# Designing a minibinder against a gammaproteobacterial SCP2 domain

A phenylalanine on a target loop sat at the centre of this site, between two helices of the starting 93-residue minibinder and just past a strand edge that the binder paired with. The target was an SCP2 domain-containing protein from Gammaproteobacteria. All structures and binding effects here came from computation, with no experiment behind them.

Target: MDLDELNAYLARLHGLATVEKINVPTEQASGSLKIKFNGDIGTRDNGEIEVEFLDVDSLSLAFSLVGPIKIVIANELVSSYLNENYLETNFNFYQLIDDVGVKWWIYAKNFRAKKLPAFYK

Starting binder: GRLLDLEDEAMQEEIDEMIDEVIAEVPRRRREFVRRVIRRIFPRLSRRFGEFVRQVEEIQSSGRPRRRFRVRIDPEEVRRNMRLVIEWIARRA

Computed backbone of the complex, before any changes:
């Protein structure tokens, strides 16, 4: 699933986005961050999807995001958030922007998305 | 600086105050129902986020990963965001 396809799906999800798991980096492995996106209040009406950011270097999180959420690659903004000495080759500066203007940002190499099991409607 | 302690009694009182303030804007006949919905949903989110914050604090204080791993959590942003989530639940209840 590419970013455009992911954003088209996320645009239909009006629930909360929450951190599901964080994997701390080790000497041999990079860190990762998994986020779960919900369809509506306390339900799975529009399905659920997980997005995992891979090889995470830096991130800024808030309590939760309120859908619909859009994920953008905003590499032109990275110097406003991170010291130039911390920038890495082949990394992207992702912003997750919610409906009320709260944003997370994640500096990572890539992401992958996985739709969760079917709706139970 | 210190991140957040979501199990702290003072923090729990702040959350209760947020809930009371949000509920005051709800029509009187719906307030008890809306409060029950918030109390069903919000503690689970808060507990989950608190576990995440504690995990981040342990990484920053005890381990030295070979790769940089910087996590920024702004306590004032978190508080504002909690209120927005409570308001969102109240509208959707």
């Amino acid at each position: 699933m590419d970013l455009d396809e992911l954003n088209a799906y996320l645009a239909r999800l009006h629930g909360l986005a929450t951190v599901e798991k964080i994997n701390v980096p080790t000497e041999q492995a990079s860190g990762s961050l998994k986020i779960k996106f919900n369809g509506d209040i306390g339900t799975r009406d529009n399905g659920e999807i997980e997005v995992e950011f891979l090889d995470v270097d830096s991130l800024s999180l808030a309590f939760s995001l309120v859908g619909p959420i859009k994920i953008v690659i905003a590499n032109e903004l990275v110097s406003s958030y991170l010291n130039e000495n911390y920038l890495e080759t082949n990394f992207n500066f992702y912003q997750l922007i919610d409906d009320v203007g709260v944003k997370w940002w994640i500096y990572a190499k890539n992401f992958r998305a996985k739709k969760l099991p079917a709706f139970y409607k | 600086g210190r991140l957040l302690d979501l199990e702290d009694e003072a923090m729990q009182e702040e959350i209760d105050e947020m809930i009371d303030e949000v509920i005051a804007e709800v029509p009187r006949r719906r307030r008890e129902f809306v409060r029950r919905v918030i109390r069903r949903i919000f503690p689970r989110l808060s507990r989950r986020f608190g576990e995440f914050v504690r995990q981040v604090e342990e990484i920053q204080s005890s381990g030295r990963p070979r790769r940089r791993f910087r996590v920024r959590i702004d306590p004032e942003e978190v508080r504002r965001n909690m209120r927005l989530v409570i308001e969102w639940i109240a509208r959707r209840a």

Each mutant was compared with the baseline, the best design up to that point. Replacements always refer to the binder.

## The paired strand and helix 2

With F69->L and R72->H, the modelled interface improved. Loop residue 69 still lay against target I22, P25 and V56, though no longer G31. Strand residue 72 lost its hydrogen bond to target S60 but kept its backbone pairing with L59 and L61. Leucine may have fitted its hydrophobic patch more comfortably. This pair became the baseline.

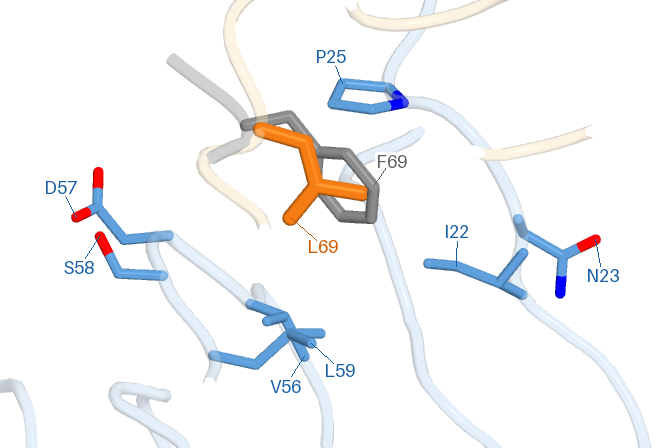
F69->L near target I22, P25 and V56, with the old side chain gray, the new one orange and target residues blue. In every panel, a dashed line is a polar contact in that particular model; the text follows the consensus of the predictions, so the two can differ.

R48->T and F49->I, both in helix 2, weakened predicted binding. Threonine removed a positive charge near target K36, and both new residues touched V19. Isoleucine kept target F63 but lost A62, perhaps because it covered less surface than the ring.

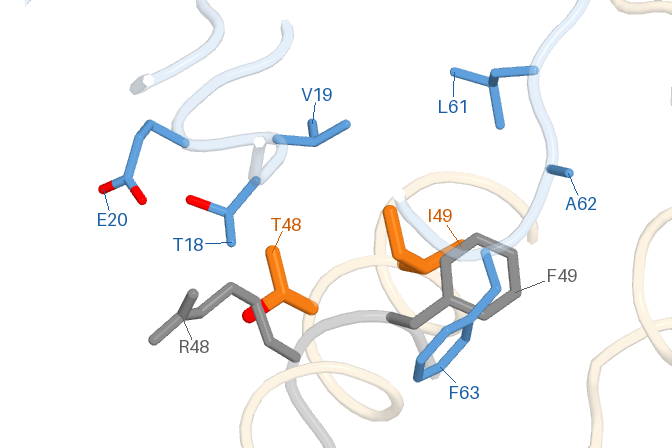
R48->T and F49->I beside target V19, A62 and F63.

The combination of E57->D, R66->A and H72->P was predicted to be strongly deleterious. Helix position 57 had no stable contact either way, while loop residue 66 lost its salt bridge to target E27. The likelier cause was proline, which lacks a backbone NH: the pairing of residue 72 with target L59 and L61 disappeared.

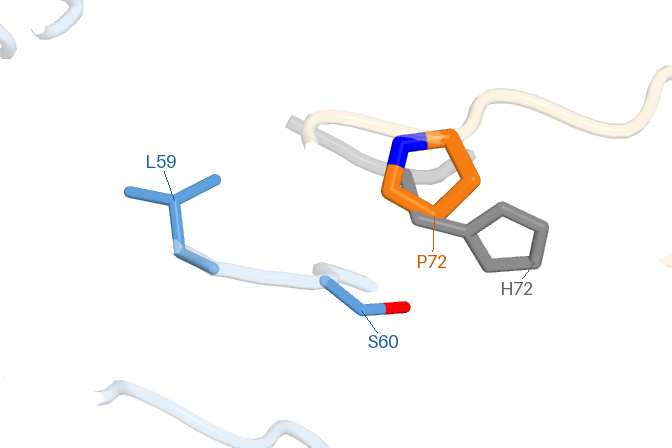
H72->P opposite target L59 and S60.

F52->I with M82->R left predicted affinity about the same. Isoleucine in helix 2 retained target V19, I22 and L61, so that hydrophobic patch apparently did not require a ring. Arginine in helix 3 rested on target F63 as methionine had.

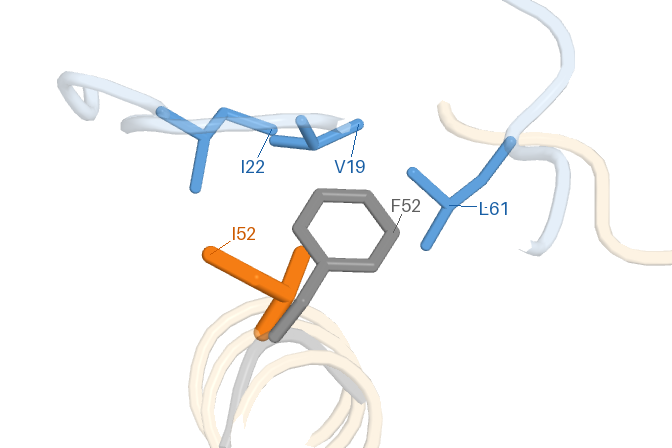
F52->I among target V19, I22 and L61.

The modelled interface deteriorated with R48->Q, F52->L and V85->F. Glutamine made no lasting contact, and leucine kept the partners of F52. In helix 3, residue 85 added target V66 to L16 and F63, while binder Q55 and L69 slipped off target I22. The bulkier ring may have shifted the binder, although the cause was not isolated.

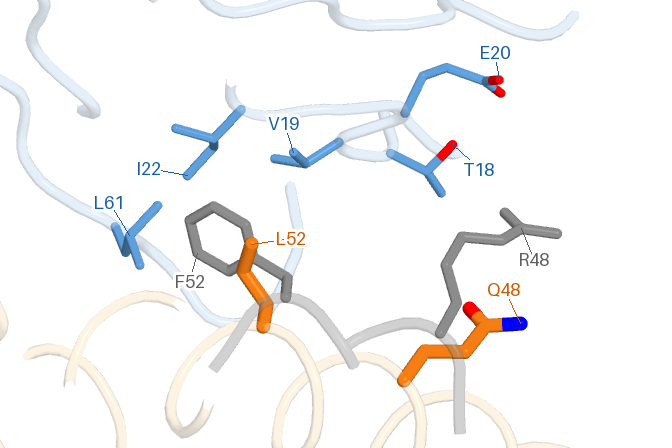
R48->Q and F52->L near target V19, E20, I22 and L61.

D8->E, G63->P and H72->R together were predicted to be neutral. The first two lay in binder loops without stable target contacts. Arginine regained the hydrogen bond to target S60 to no evident benefit, suggesting that F69->L had supplied the earlier gain.

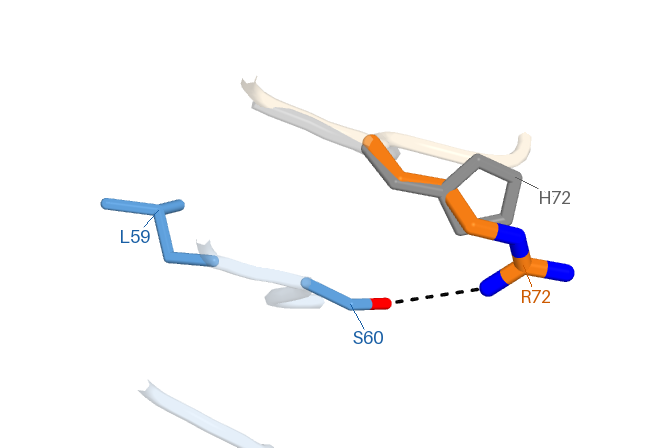
H72->R beside target L59 and S60.

## Helix 3 and the surrounding hydrophobic surface

Predicted binding held steady with S46->I and W88->M. Isoleucine in helix 2 made fuller contact with target F63. In helix 3, methionine gave up tryptophan's hydrogen bond to the target H14 backbone and its packing with G15, L16 and I41, keeping V66 and adding V100. Gains and losses may have cancelled.

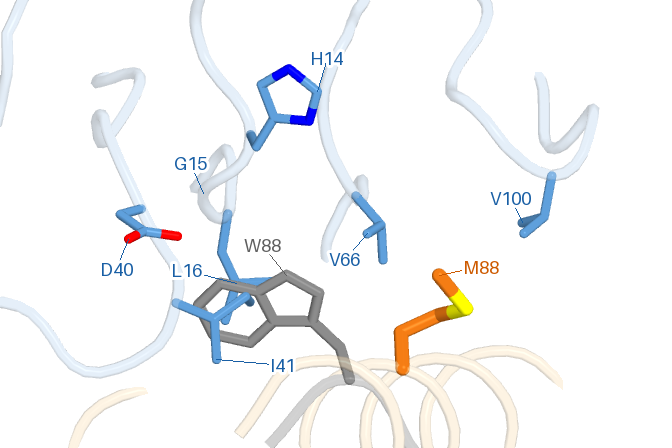
W88->M near target H14, L16, V66 and V100.

I73->M plus R92->Q was not expected to change affinity appreciably. Loop residue 73 only grazed target L61 in either form. Glutamine, at the end of helix 3, stayed against target I41 but lost the salt bridge to D40, which therefore seemed dispensable.

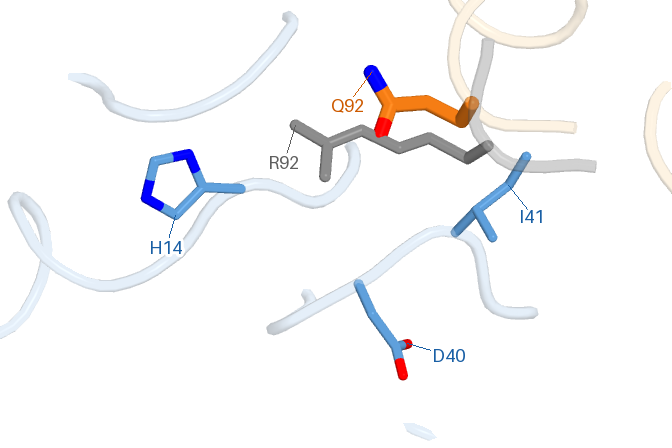
R92->Q beside target D40 and I41.

R48->E, W88->L and R92->N also came out neutral in the prediction. Glutamate removed the like-charge pairing with target K36 without finding a partner, and asparagine gave up the D40 salt bridge. Leucine lost target H14 and G15 but still covered L16, I41 and V66, which may have sufficed.

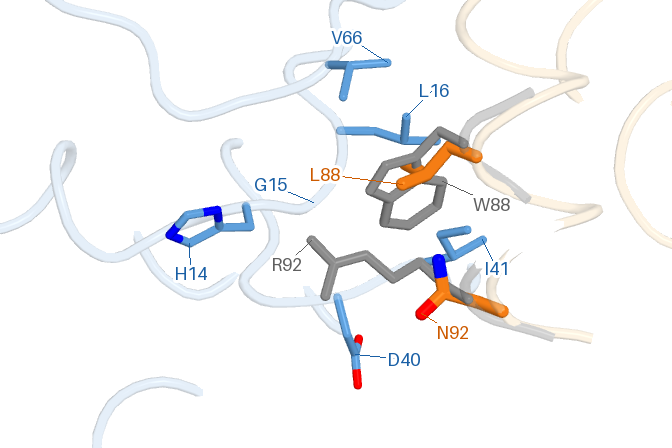
W88->L and R92->N near target L16, D40, I41 and V66.

With F52->D, L69->A and I89->R, predicted affinity was far lower, and no reliable binding pose emerged. Aspartate put a charge where F52 had met target V19, I22 and L61. Alanine shortened the side chain facing I22, P25 and V56, and arginine replaced a helix 3 residue that only brushed target I41. Any of these could have contributed.

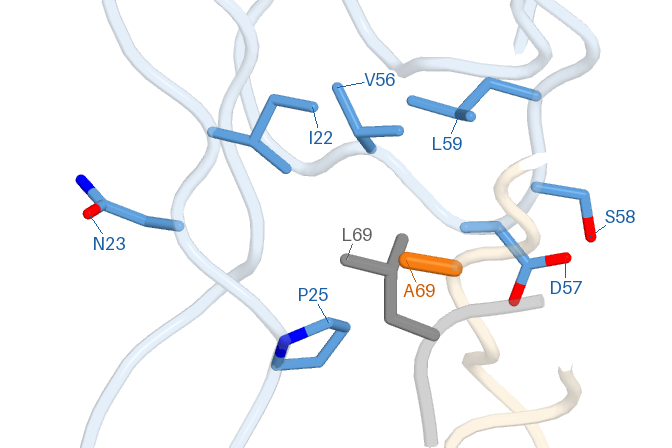
L69->A near target I22, P25 and V56.

R48->Q, E77->K and V85->D were expected to reduce affinity. Glutamine scarcely reached target T18, and lysine in helix 3 settled against A62. Aspartate formed a salt bridge with target K103, but lost L16 and sat near the negative D98. A charge beside F63 and V66 plausibly cost more than the bridge returned.

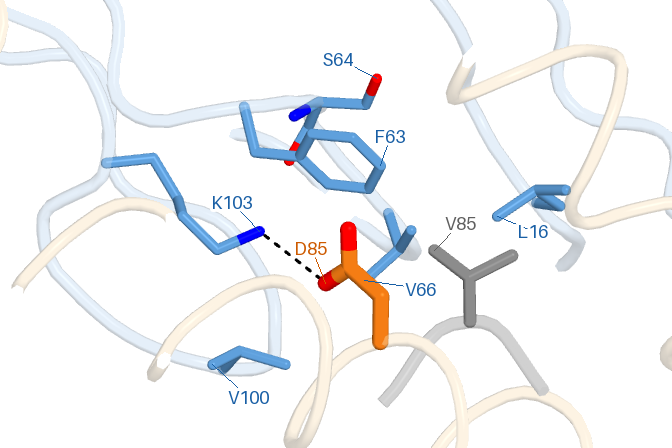
V85->D among target L16, F63, V66 and K103.

## The strand edge and its flanking helices

The modelled interface deteriorated sharply with R66->K, R70->A and I89->K, leaving no trustworthy pose. R66 had formed a salt bridge with target E27. Strand residue R70 had formed one with D57 and lain against S58 and Y86, side-chain contacts that alanine could hardly supply. A charge at 89 may also have disturbed the binder's own packing, so the cause stayed uncertain.

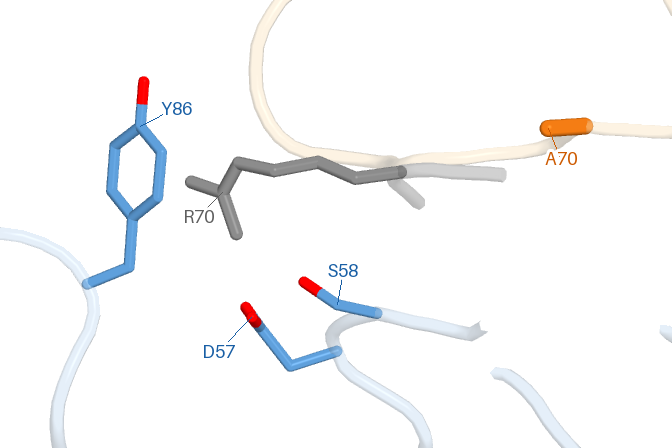
R70->A, laid onto the baseline pose, near target D57, S58 and Y86.

F52->M with V85->T made little difference to predicted binding. Methionine retained target V19 but lost I22 and L61. Threonine, close to valine in shape, kept target L16 and F63 and added a hydrogen bond to S64, possibly compensating.

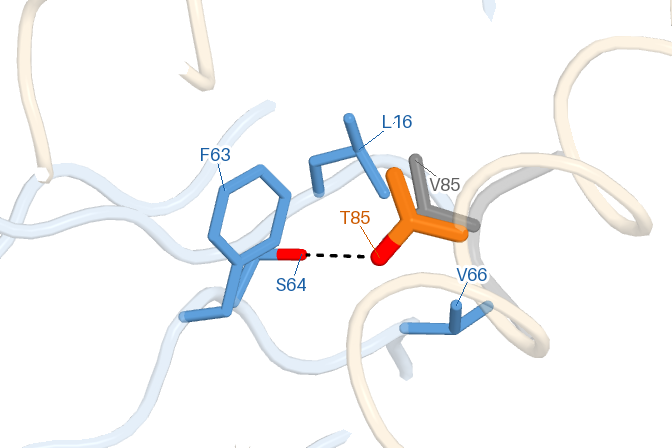
V85->T beside target L16, F63 and S64.

Predicted affinity was lower with F49->V and R70->K. Valine held target F63 but lost A62. Lysine preserved the backbone pairing and the salt bridge to target D57, yet lost Y86. Charge alone may not have replaced arginine's flat guanidinium group, though the change at 49 could equally explain the result.

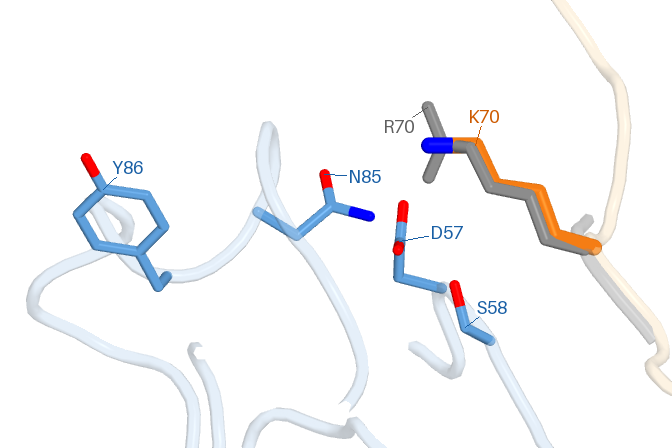
R70->K near target D57, S58 and Y86.

R67->P, H72->Q and W88->V were neutral for predicted affinity. Proline in the loop lost target P25, and valine kept only V66. Glutamine maintained the pairing with target L59 and L61 and reached W105, consistent with the backbone mattering most at position 72.

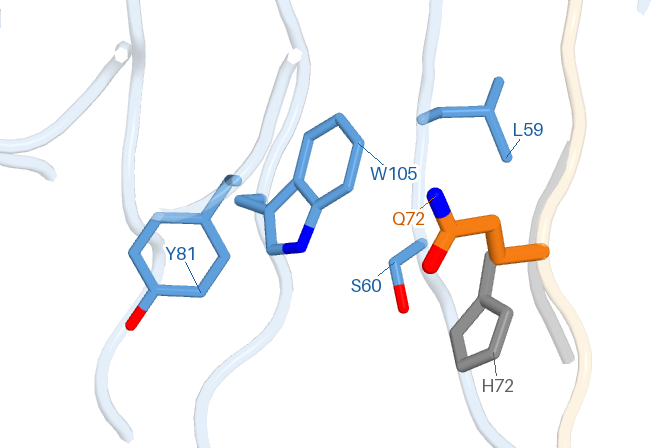
H72->Q near target L59, S60 and W105.

I59->V, N81->S and W88->F strengthened predicted binding. Valine in helix 2 still met target V24, while serine in helix 3 kept F63 and lost A62. Phenylalanine covered target G15, L16 and V66 without the H14 hydrogen bond or the I41 contact. Binder R48 now hydrogen-bonded to the target E20 backbone, and F49 reached L61. The smaller side chains may jointly have let the helices settle better. All three entered the baseline.

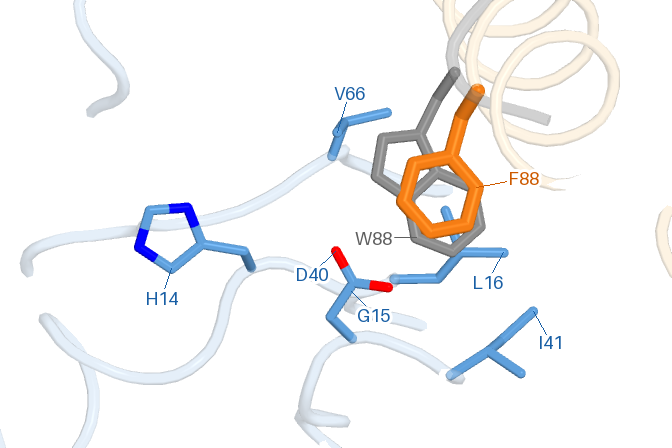
W88->F beside target G15, L16 and V66.

F52->M with R70->Y was predicted to be deleterious. Methionine kept target V19 and I22 but lost E20 and K21. Tyrosine retained the backbone pairing, but exchanged target Y86 for W105 and could not form the D57 salt bridge. Since methionine had been tolerated earlier, tyrosine was the likelier cause.

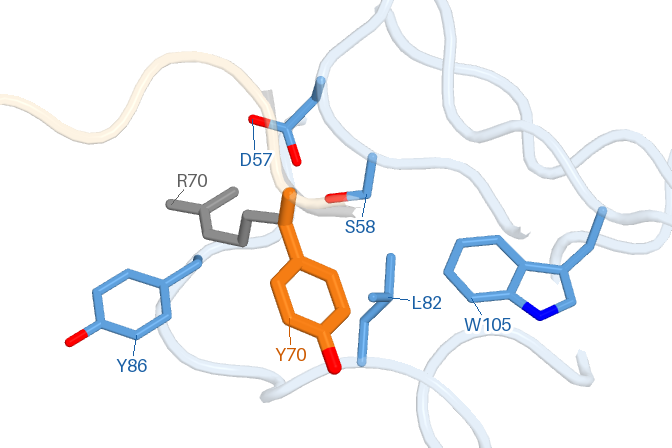
R70->Y near target D57, Y86 and W105.

R48->E and F49->H gave weaker predicted binding. Glutamate could not donate arginine's hydrogen bond to the target E20 backbone. The more polar histidine kept target F63 but lost L61 and A62, so it probably suited this hydrophobic surface less well.

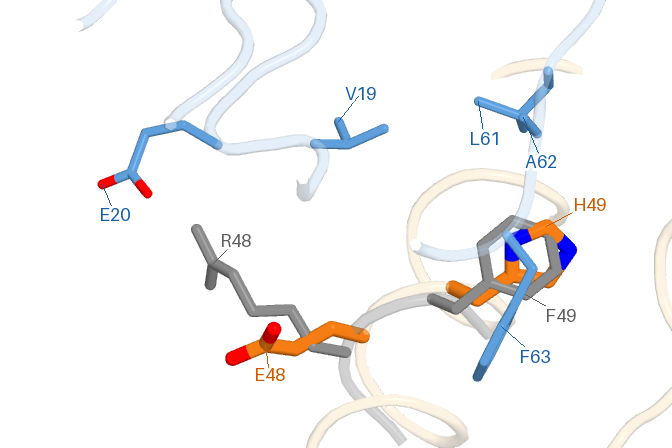
R48->E and F49->H near target E20, L61, A62 and F63.

## The whole interface

The best design carried I59->V, F69->L, R72->H, N81->S and W88->F. Its interface was modelled with confidence, and its predicted binding was far stronger than that of the start.

Final binder: GRLLDLEDEAMQEEIDEMIDEVIAEVPRRRREFVRRVIRRIFPRLSRRFGEFVRQVEEVQSSGRPRRRLRVHIDPEEVRRSMRLVIEFIARRA

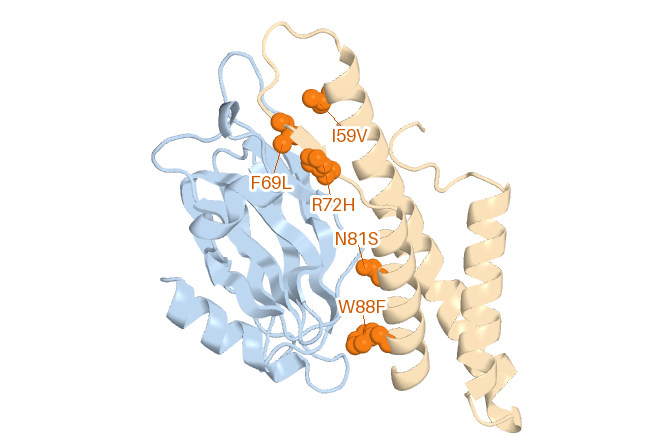
The final complex, with the target pale blue, the binder pale orange and the side chains that differ from the start as orange spheres.

Because replacements came in groups, the preferences at single positions remained inferences. The predictions favored an intact strand pairing from binder positions 70 and 72 to target D57, L59 and L61. Position 70 did best as arginine, reaching both target D57 and Y86, while 72 accepted histidine, arginine or glutamine.

Around that strand, the models favored hydrophobic coverage: phenylalanine at binder 49 against target L61, A62 and F63, phenylalanine or isoleucine at 52 against V19 and I22, and leucine at 69 against P25 and V56. Position 85 suited a compact valine or threonine beside target L16 and F63. Position 88 tolerated several hydrophobic residues, with phenylalanine in the best design alongside V59 and S81. The salt bridges from binder 66 and 92 appeared optional.

The predictions argued against proline at 72, replacing F49 or R70, a bulky ring at 85, alanine at 69, and charged side chains at 52, 85 or 89.